# A nanobody against a LexA family protein

The target was a LexA family protein from Bacillaceae: MGYEIVGPETVSGREVFGLLVKEDSMVGDGIYNGDTVIVVKQREISSSDIAVVAINEDEATLKRVKCEGEICMLMPSNPSLQPSLVPIKDVFIIGKVIQSRRYFE

The starting nanobody, numbered sequentially along its chain: EVQLVESGGGLVQPGGSLRLSCAASGRGFGRYDVGWFRQAPGKGRELVASIIALIGPKYYPDSVEGRFTISRDNAKRMVYLQMNSLRAEDTAVYYCAAELNTPRGEPYEYWGQGTQVTVSS

In silico complex, binder last:
């Protein structure tokens, strides 16, 4: 669930990598199971960014994230899924999605 | 918090190989991203390899791609940097550094004391 690492990629000298998507949390933004997302390693995330996040030792997932005070809201883009509220101390922000790719071969 | 100690530096001829080790102590090592940085005299610190906790992707800048390999062994609390085809310009003090990817954490907050690598004829 979540993702599978698909090898490194460099964009403008930033730490970047690709993840094979194995989830449906962002289908409303056109990111589907089987797509590859290109992720920049960074913690600075705006509420409009799609982030790669993890809660405690759980598998990473794609969400929009908004943190206020001691709580973060993790927001999927899928009509079948609901936002979740998570203590900020339990949230790990791995990076920001900057590109999605879909291959039909 | 985590404490880091590098080892494995030394003098090596051009074209040679060297393996650096970073021993970690402290709680939660497996949750830390780890990077290797180097600093040549008169220059700033340069990231030469990193490995992300939990998901595991690795990053290398173009200057070392294909020559350097980072790896980690969470059971032994070790991170390694294998350096092959070394060149004079790889001469530097090498540091391992670690960070937690929390929303309030600082990038690469924890650093070792460094180990010298000298590539010379």

All structures and outcomes here are computed predictions, which real binding may not follow.

1. The variant combined D33N in CDR1 with N101L, E106K and P107D in CDR3. Asp33 had formed a salt bridge with target Lys41, Asn101 had bonded backbone to backbone with target Ile93, and Glu106 and Pro107 had grazed target Arg43. The short version was better predicted binding, and the swaps were kept. Leu101 retained the backbone bond and added nonpolar contact with target Phe92 and Ile94. Asp107 paired with Arg43, and Lys106 hydrogen-bonded to it through the backbone. Together, these gains probably outweighed the salt bridge lost at position 33.

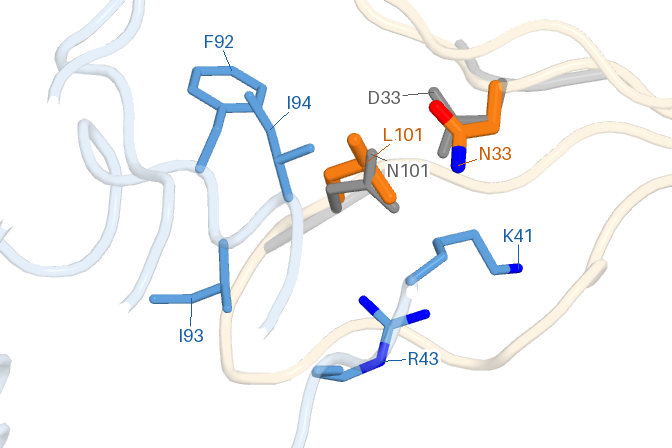
N101L and D33N near target Lys41, Phe92 and Ile94, with old side chains gray, new ones orange and target residues blue. Throughout, dashed lines are the polar contacts of just the one model drawn; the text goes by what most predictions agree on, which may be fewer bonds.

2. The swaps were P57I in CDR2, with E99D and G105S in CDR3. Pro57 had rested on target Ile5 and Phe17, Glu99 had paired with target Lys41 and Arg43, and the Gly105 backbone had bonded to Arg43. Predicted binding was severely impaired, and no reliable arrangement of the complex emerged. Replacing proline and glycine, which both shape backbones, may have disturbed the loops.

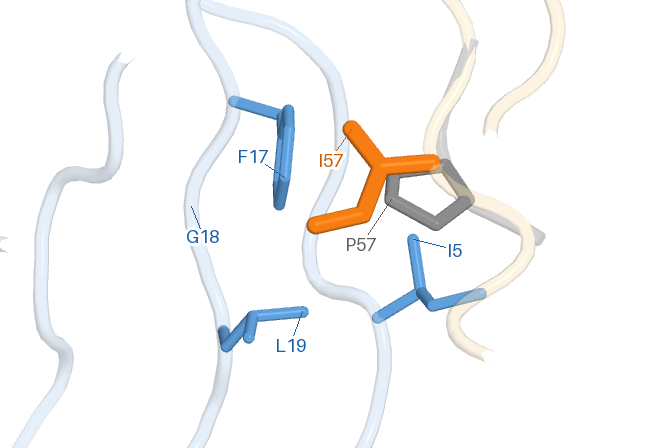
P57I near target Ile5 and Phe17, overlaid on the earlier pose.

3. This variant carried I52D, I55K and P103E. In CDR2, Ile52 had touched target Phe17 and Lys41, and Ile55 target Tyr3, Phe17, Leu19 and Ile94. In CDR3, Pro103 had nestled against target Ile88, Val91 and Ile93. Relative to the best design so far, predicted binding deteriorated sharply, leaving the binder's placement uncertain. Charges were probably costly to bury against these largely nonpolar surfaces.

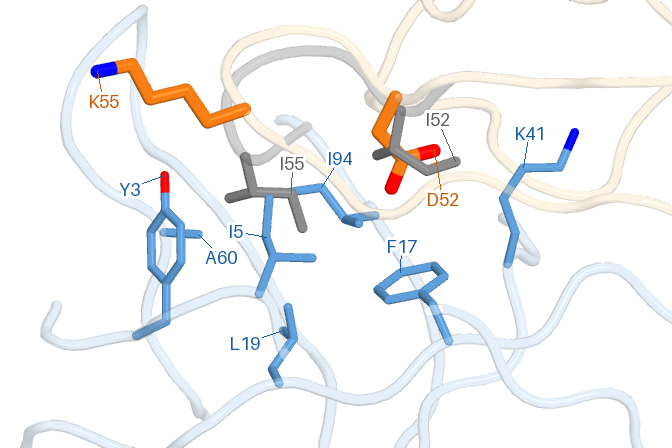
I55K and I52D near target Phe17, Leu19 and Ile94, overlaid on the earlier pose.

4. R31N, S50P, T102R and R104H spanned all three loops. Arg31 had paired with target Glu57, and Ser50 had hydrogen-bonded to target Glu15. Thr102 had contacted target Arg43 and Phe92, and Arg104 target Gly69, Glu70 and Ile88. With these swaps, the binder was predicted to grip far worse, and could not be placed with confidence. Losing the arginines' salt bridges and the serine hydroxyl may have contributed.

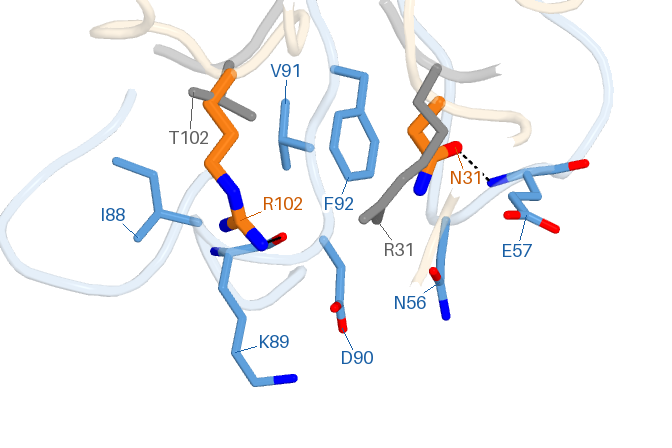
T102R and R31N near target Glu57, Ile88 and Phe92.

5. E99V, L100E and P103A all lay in CDR3. Glu99 had paired with target Lys41 and Arg43, the Leu100 backbone had bonded to Arg43, and Pro103 had covered the nonpolar patch around target Val91. The change badly hurt predicted binding and gave no dependable complex. Valine could not form salt bridges, and alanine offered less surface than proline, so either might have been responsible.

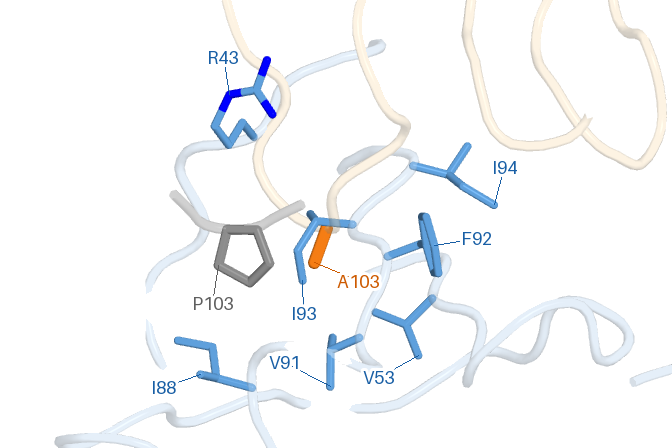
P103A near target Ile88, Val91 and Ile93, overlaid on the earlier pose.

6. The variant introduced R31W, L101F, T102M and P103S. Arg31 had reached target Glu57 and Phe92, while binder residues 101 to 103 had lain along the target strand from Val91 to Ile94. In short, predicted binding was far worse, with no trustworthy pose. Bulkier side chains and the loss of proline may have spoiled the fit along that strand.

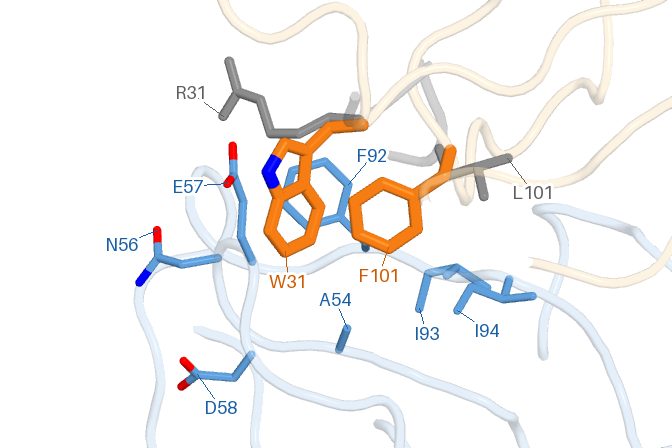
L101F and R31W near target Glu57, Phe92 and Ile94, overlaid on the earlier pose.

7. Here the swaps were R31T, I55V, G105A and Y108H. Arg31 had paired with target Glu57, Ile55 had lain against the surface around target Leu19, Gly105 had bonded to target Arg43, and CDR3's Tyr108 to target Glu15. Binding under these swaps was predicted to be greatly impaired. The complex was too uncertain to show why, although threonine could not have kept the salt bridge.

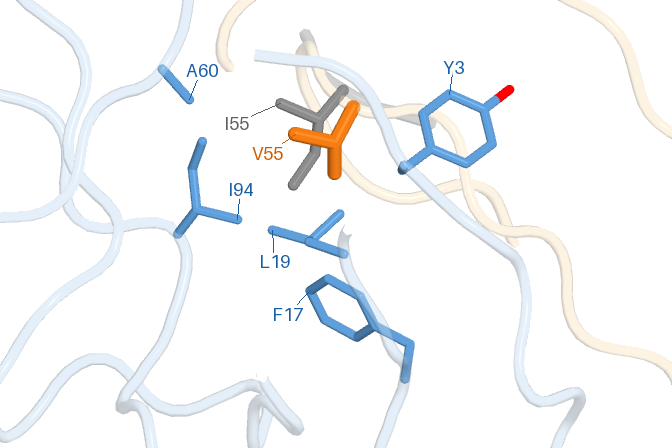
I55V near target Phe17, Leu19 and Ile94.

8. I55V was combined with L100G. Ile55 had touched target Tyr3, Phe17, Leu19 and Ile94, and Leu100 had reached target Arg43 through its backbone. Predicted binding persisted about unchanged, and the swaps were not kept. Val55 still met Leu19 and Ile94 and gained a backbone bond to Tyr3, while Gly100 only brushed Arg43. The leucine side chain seemed dispensable, and I55V alone was unlikely to explain variant 7.

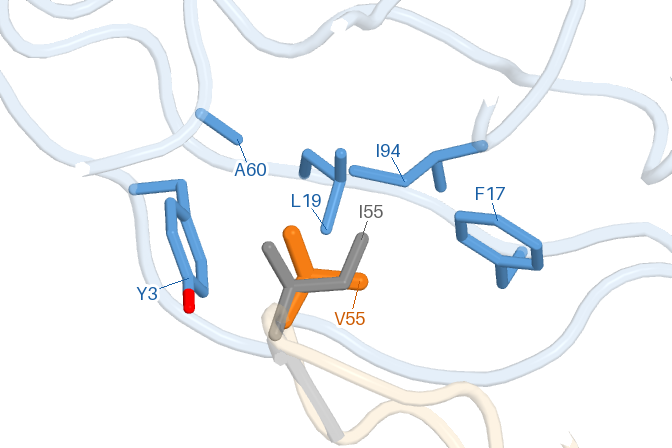
I55V beside target Tyr3, Leu19 and Ile94.

9. This variant made the swaps I52V, P103N and D107G. Ile52 had contacted target Phe17 and Lys41, Pro103 the patch around target Val91, and Asp107 target Arg43. The binder was predicted to grip much worse, and its position was unresolved. A polar amide facing nonpolar residues and a forfeited salt bridge were both plausible causes.

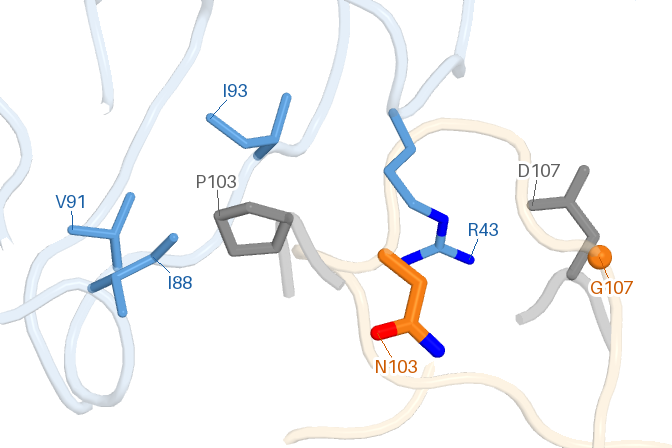
P103N and D107G near target Arg43, Ile88 and Val91, overlaid on the earlier pose.

10. The swaps were P57V, P103I, G105S and K106E. The prolines had rested on the nonpolar patches around target Phe17 and Val91, and the backbones of Gly105 and Lys106 had bonded to target Arg43. The change hurt predicted binding severely, yielding no credible complex. Both proline replacements were nonpolar, hinting that loop shape mattered as well as hydrophobicity.

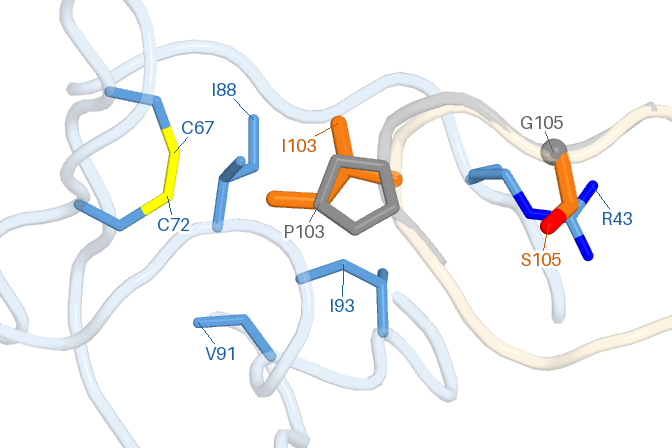
P103I and G105S near target Arg43, Ile88 and Ile93.

11. K58T in CDR2 accompanied D107P in CDR3. Lys58 had skimmed target Pro8, and Asp107 had formed a salt bridge with target Arg43. The short version was worse predicted binding. Thr58 remained just as peripheral, whereas the restored Pro107 scarcely reached Arg43. The lost charge pair was the likelier cause, suggesting that Asp107 had contributed in variant 1.

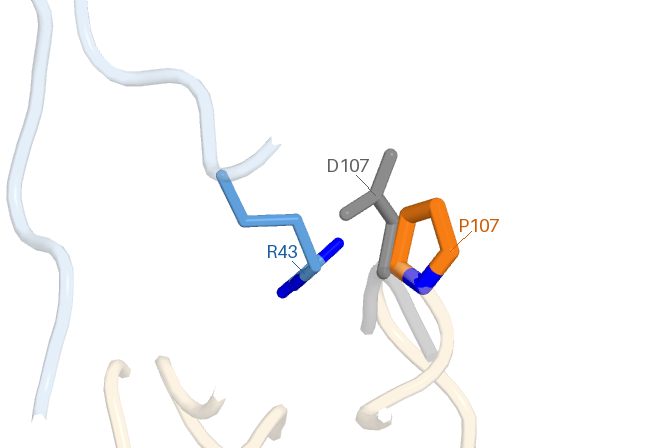
D107P beside target Arg43.

12. The variant carried S50A, L101M and P103L. Ser50 had hydrogen-bonded to target Glu15, and Leu101 and Pro103 had lined the target strand around Ile93. Predicted binding was heavily impaired, with no settled pose. Alanine lacked the hydroxyl for Glu15, and leucine could not restrain the backbone as proline had, though neither effect was isolated.

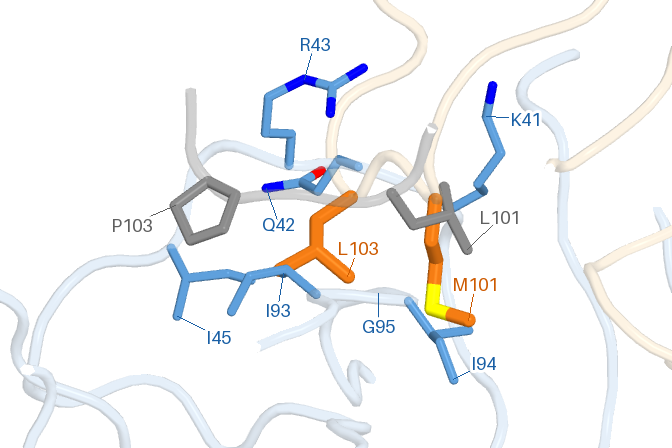
P103L and L101M near target Arg43, Ile93 and Ile94, overlaid on the earlier pose.

13. E99D, L100D and E109Q altered CDR3. Glu99 had paired with target Lys41 and Arg43, Leu100 had made a backbone bond to Arg43, and Glu109 had lacked a steady partner. Relative to the best design so far, predicted binding improved, and the swaps were carried forward. Asp99 kept the salt bridges and also lay against Lys41, Asp100 paired with Arg43, and Gln109 grazed it. Concentrating negative charge beside these basic residues probably helped. E99D was therefore unlikely to explain variant 2 by itself.

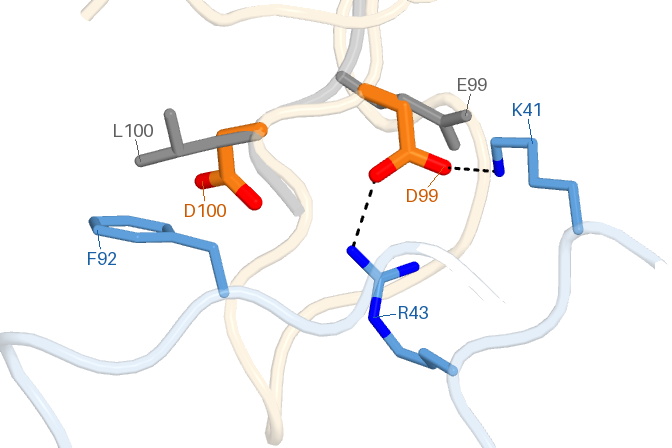
E99D and L100D near target Lys41, Arg43 and Phe92.

14. The swaps were I55W, T102S and G105S. Ile55 had touched target Phe17, Leu19 and Ile94, Thr102 had lain against target Phe92, and both Thr102 and Gly105 had made backbone bonds to target Arg43. This binder was predicted to grip far worse. Trp55 additionally reached target Tyr3 and Ala60, and Ser105 added a hydrogen bond to Arg43. However, Ser102 lost Phe92, binder Ile52 lost Ile94, and binder Asp100 lost its salt bridge. Crowding or loop strain was possible, but the contacts did not explain so large a decline.

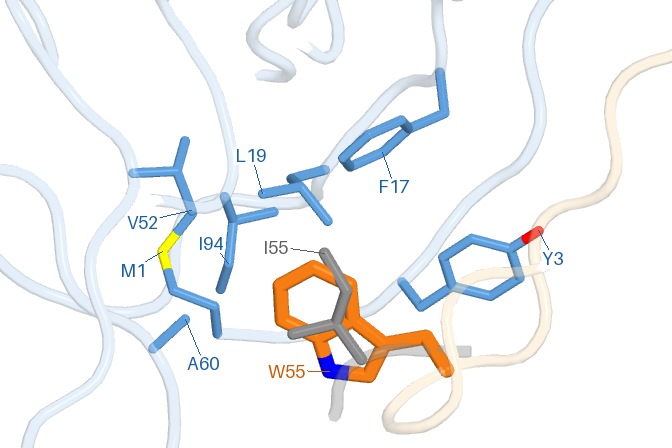
I55W near target Tyr3, Phe17, Leu19, Ala60 and Ile94.

15. This variant combined S50L, G56A, P103I and G105S. Ser50 had bonded to target Glu15, CDR2's Gly56 had brushed target Tyr3, Pro103 had covered the patch around target Val91, and Gly105 had bonded to target Arg43. The change greatly hurt predicted binding and left the pose in doubt. As in variant 10, replacing Pro103 and Gly105 together may have distorted CDR3.

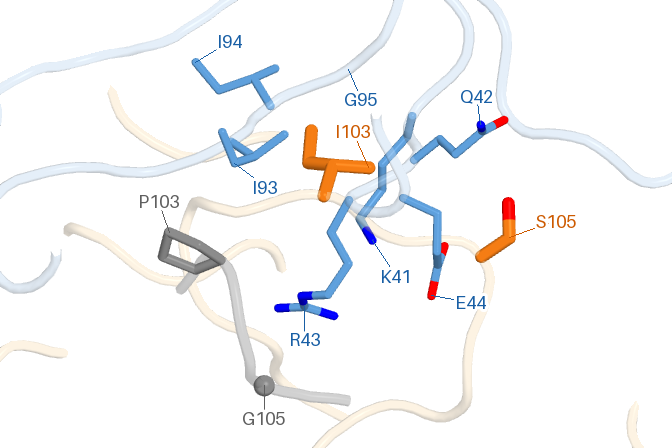
P103I and G105S near target Arg43, Ile93 and Ile94, overlaid on the earlier pose.

16. G30R in CDR1 was paired with A53V in CDR2. Neither original residue had made steady contact with the target. In short, predicted binding was better, and both swaps were kept. Arg30 only grazed target Glu57, and Val53 still had no steady partner. Elsewhere, binder Asn33 bonded to target Glu15, Leu101 regained target Ile94, and Asp107 paired with target Lys41, although Ile55 left target Phe17. The benefit was probably indirect, perhaps through the seating of the loops.

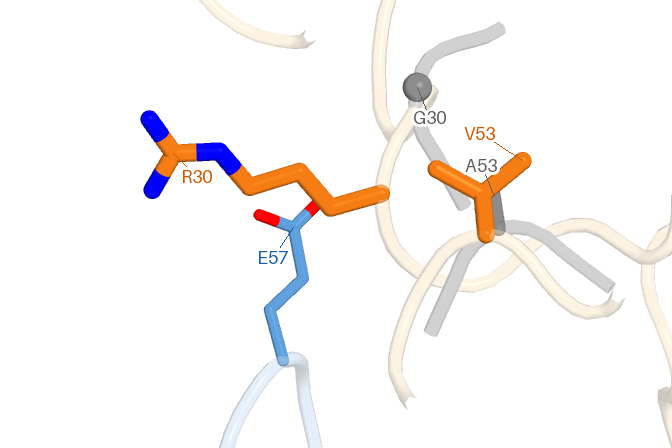
G30R and A53V, with target Glu57.

17. D100W, P103R, G105D and Y108H all fell in CDR3. Asp100 by then only skimmed target Arg43 and Phe92. Pro103 had covered the patch around target Val91, Gly105 had bonded to Arg43, and Tyr108 to target Glu15. Predicted binding was drastically impaired, and no reliable complex was found. A long, charged arginine probably suited the nonpolar patch poorly, though the other swaps could have shared the blame.

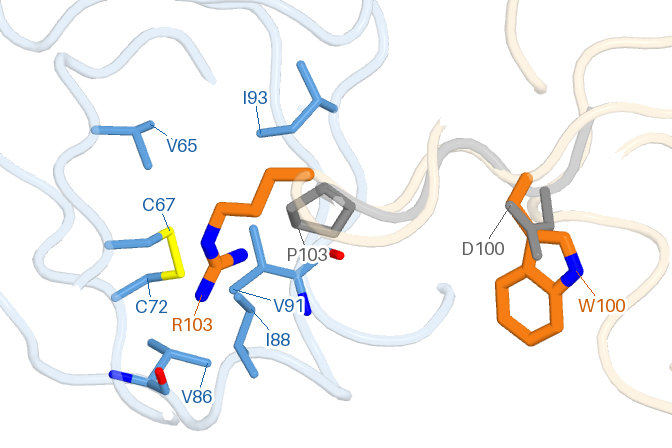
P103R and D100W near target Ile88, Val91 and Ile93, overlaid on the earlier pose.

18. G28K and R30T in CDR1 accompanied P57F in CDR2. Gly28 and Arg30 had brushed target Glu57, and Pro57 had rested on target Phe17. Relative to the best design so far, predicted binding deteriorated. Lys28 paired with target Asp90, Thr30 stayed marginal, and Phe57 spread over target Ile5, Pro8, Glu15 and Phe17. Yet binder Asn33, Leu47 and Ser50 all lost hold of Glu15, suggesting that the larger ring had disrupted that network.

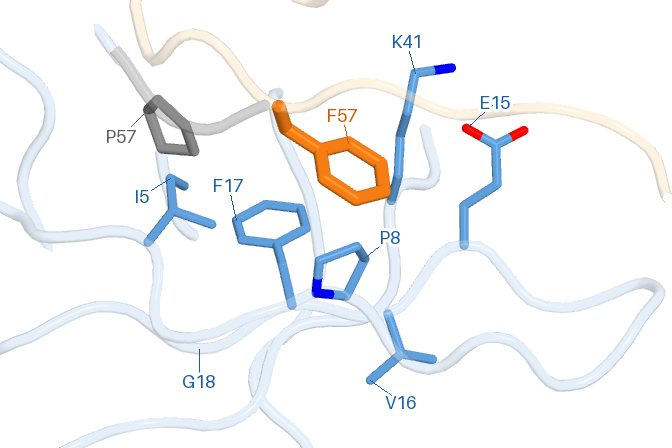
P57F near target Ile5, Pro8, Glu15 and Phe17.

Variant 16 was the best overall, with a confidently modelled interface and far better predicted binding than the start. It carried G30R, D33N, A53V, E99D, L100D, N101L, E106K, P107D and E109Q.

Its sequence was: EVQLVESGGGLVQPGGSLRLSCAASGRGFRRYNVGWFRQAPGKGRELVASIIVLIGPKYYPDSVEGRFTISRDNAKRMVYLQMNSLRAEDTAVYYCAADDLTPRGKDYQYWGQGTQVTVSS

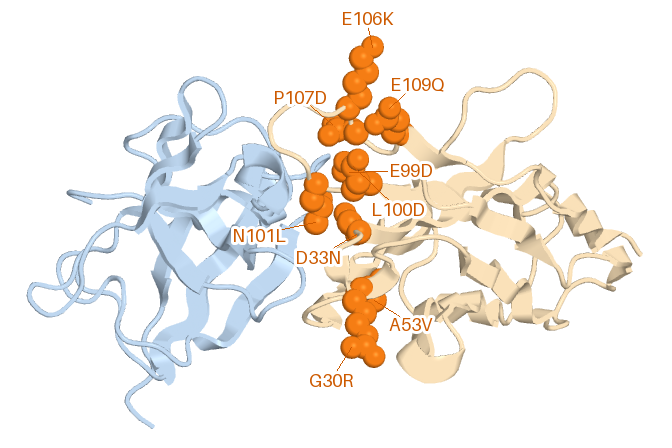
The final complex, with the target pale blue, the binder pale orange and side chains differing from the start as orange spheres.

The predictions favored a binder with acidic side chains at 99 and 107, facing target Lys41 and Arg43. Along the target strand from Val91 to Ile94, they favored Leu101, Thr102 and Pro103, combining a backbone bond with compact nonpolar contact. Moderate nonpolar side chains at binder positions 52, 55 and 57 suited target Phe17, Leu19 and Ile94. Hydrogen-bond donors at 33, 50 and 108 served target Glu15, while binder Arg31 paired with target Glu57 and binder Arg104 reached target Gly69 and Ile88.

The predictions disfavored charges on the nonpolar patches, large aromatic rings at 55 or 57, and loss of the bonds to Glu15. Every variant that replaced binder Pro103 or Gly105 fared far worse. Since those swaps always came with others, preserving both residues was the cautious reading, although neither was shown to be essential on its own.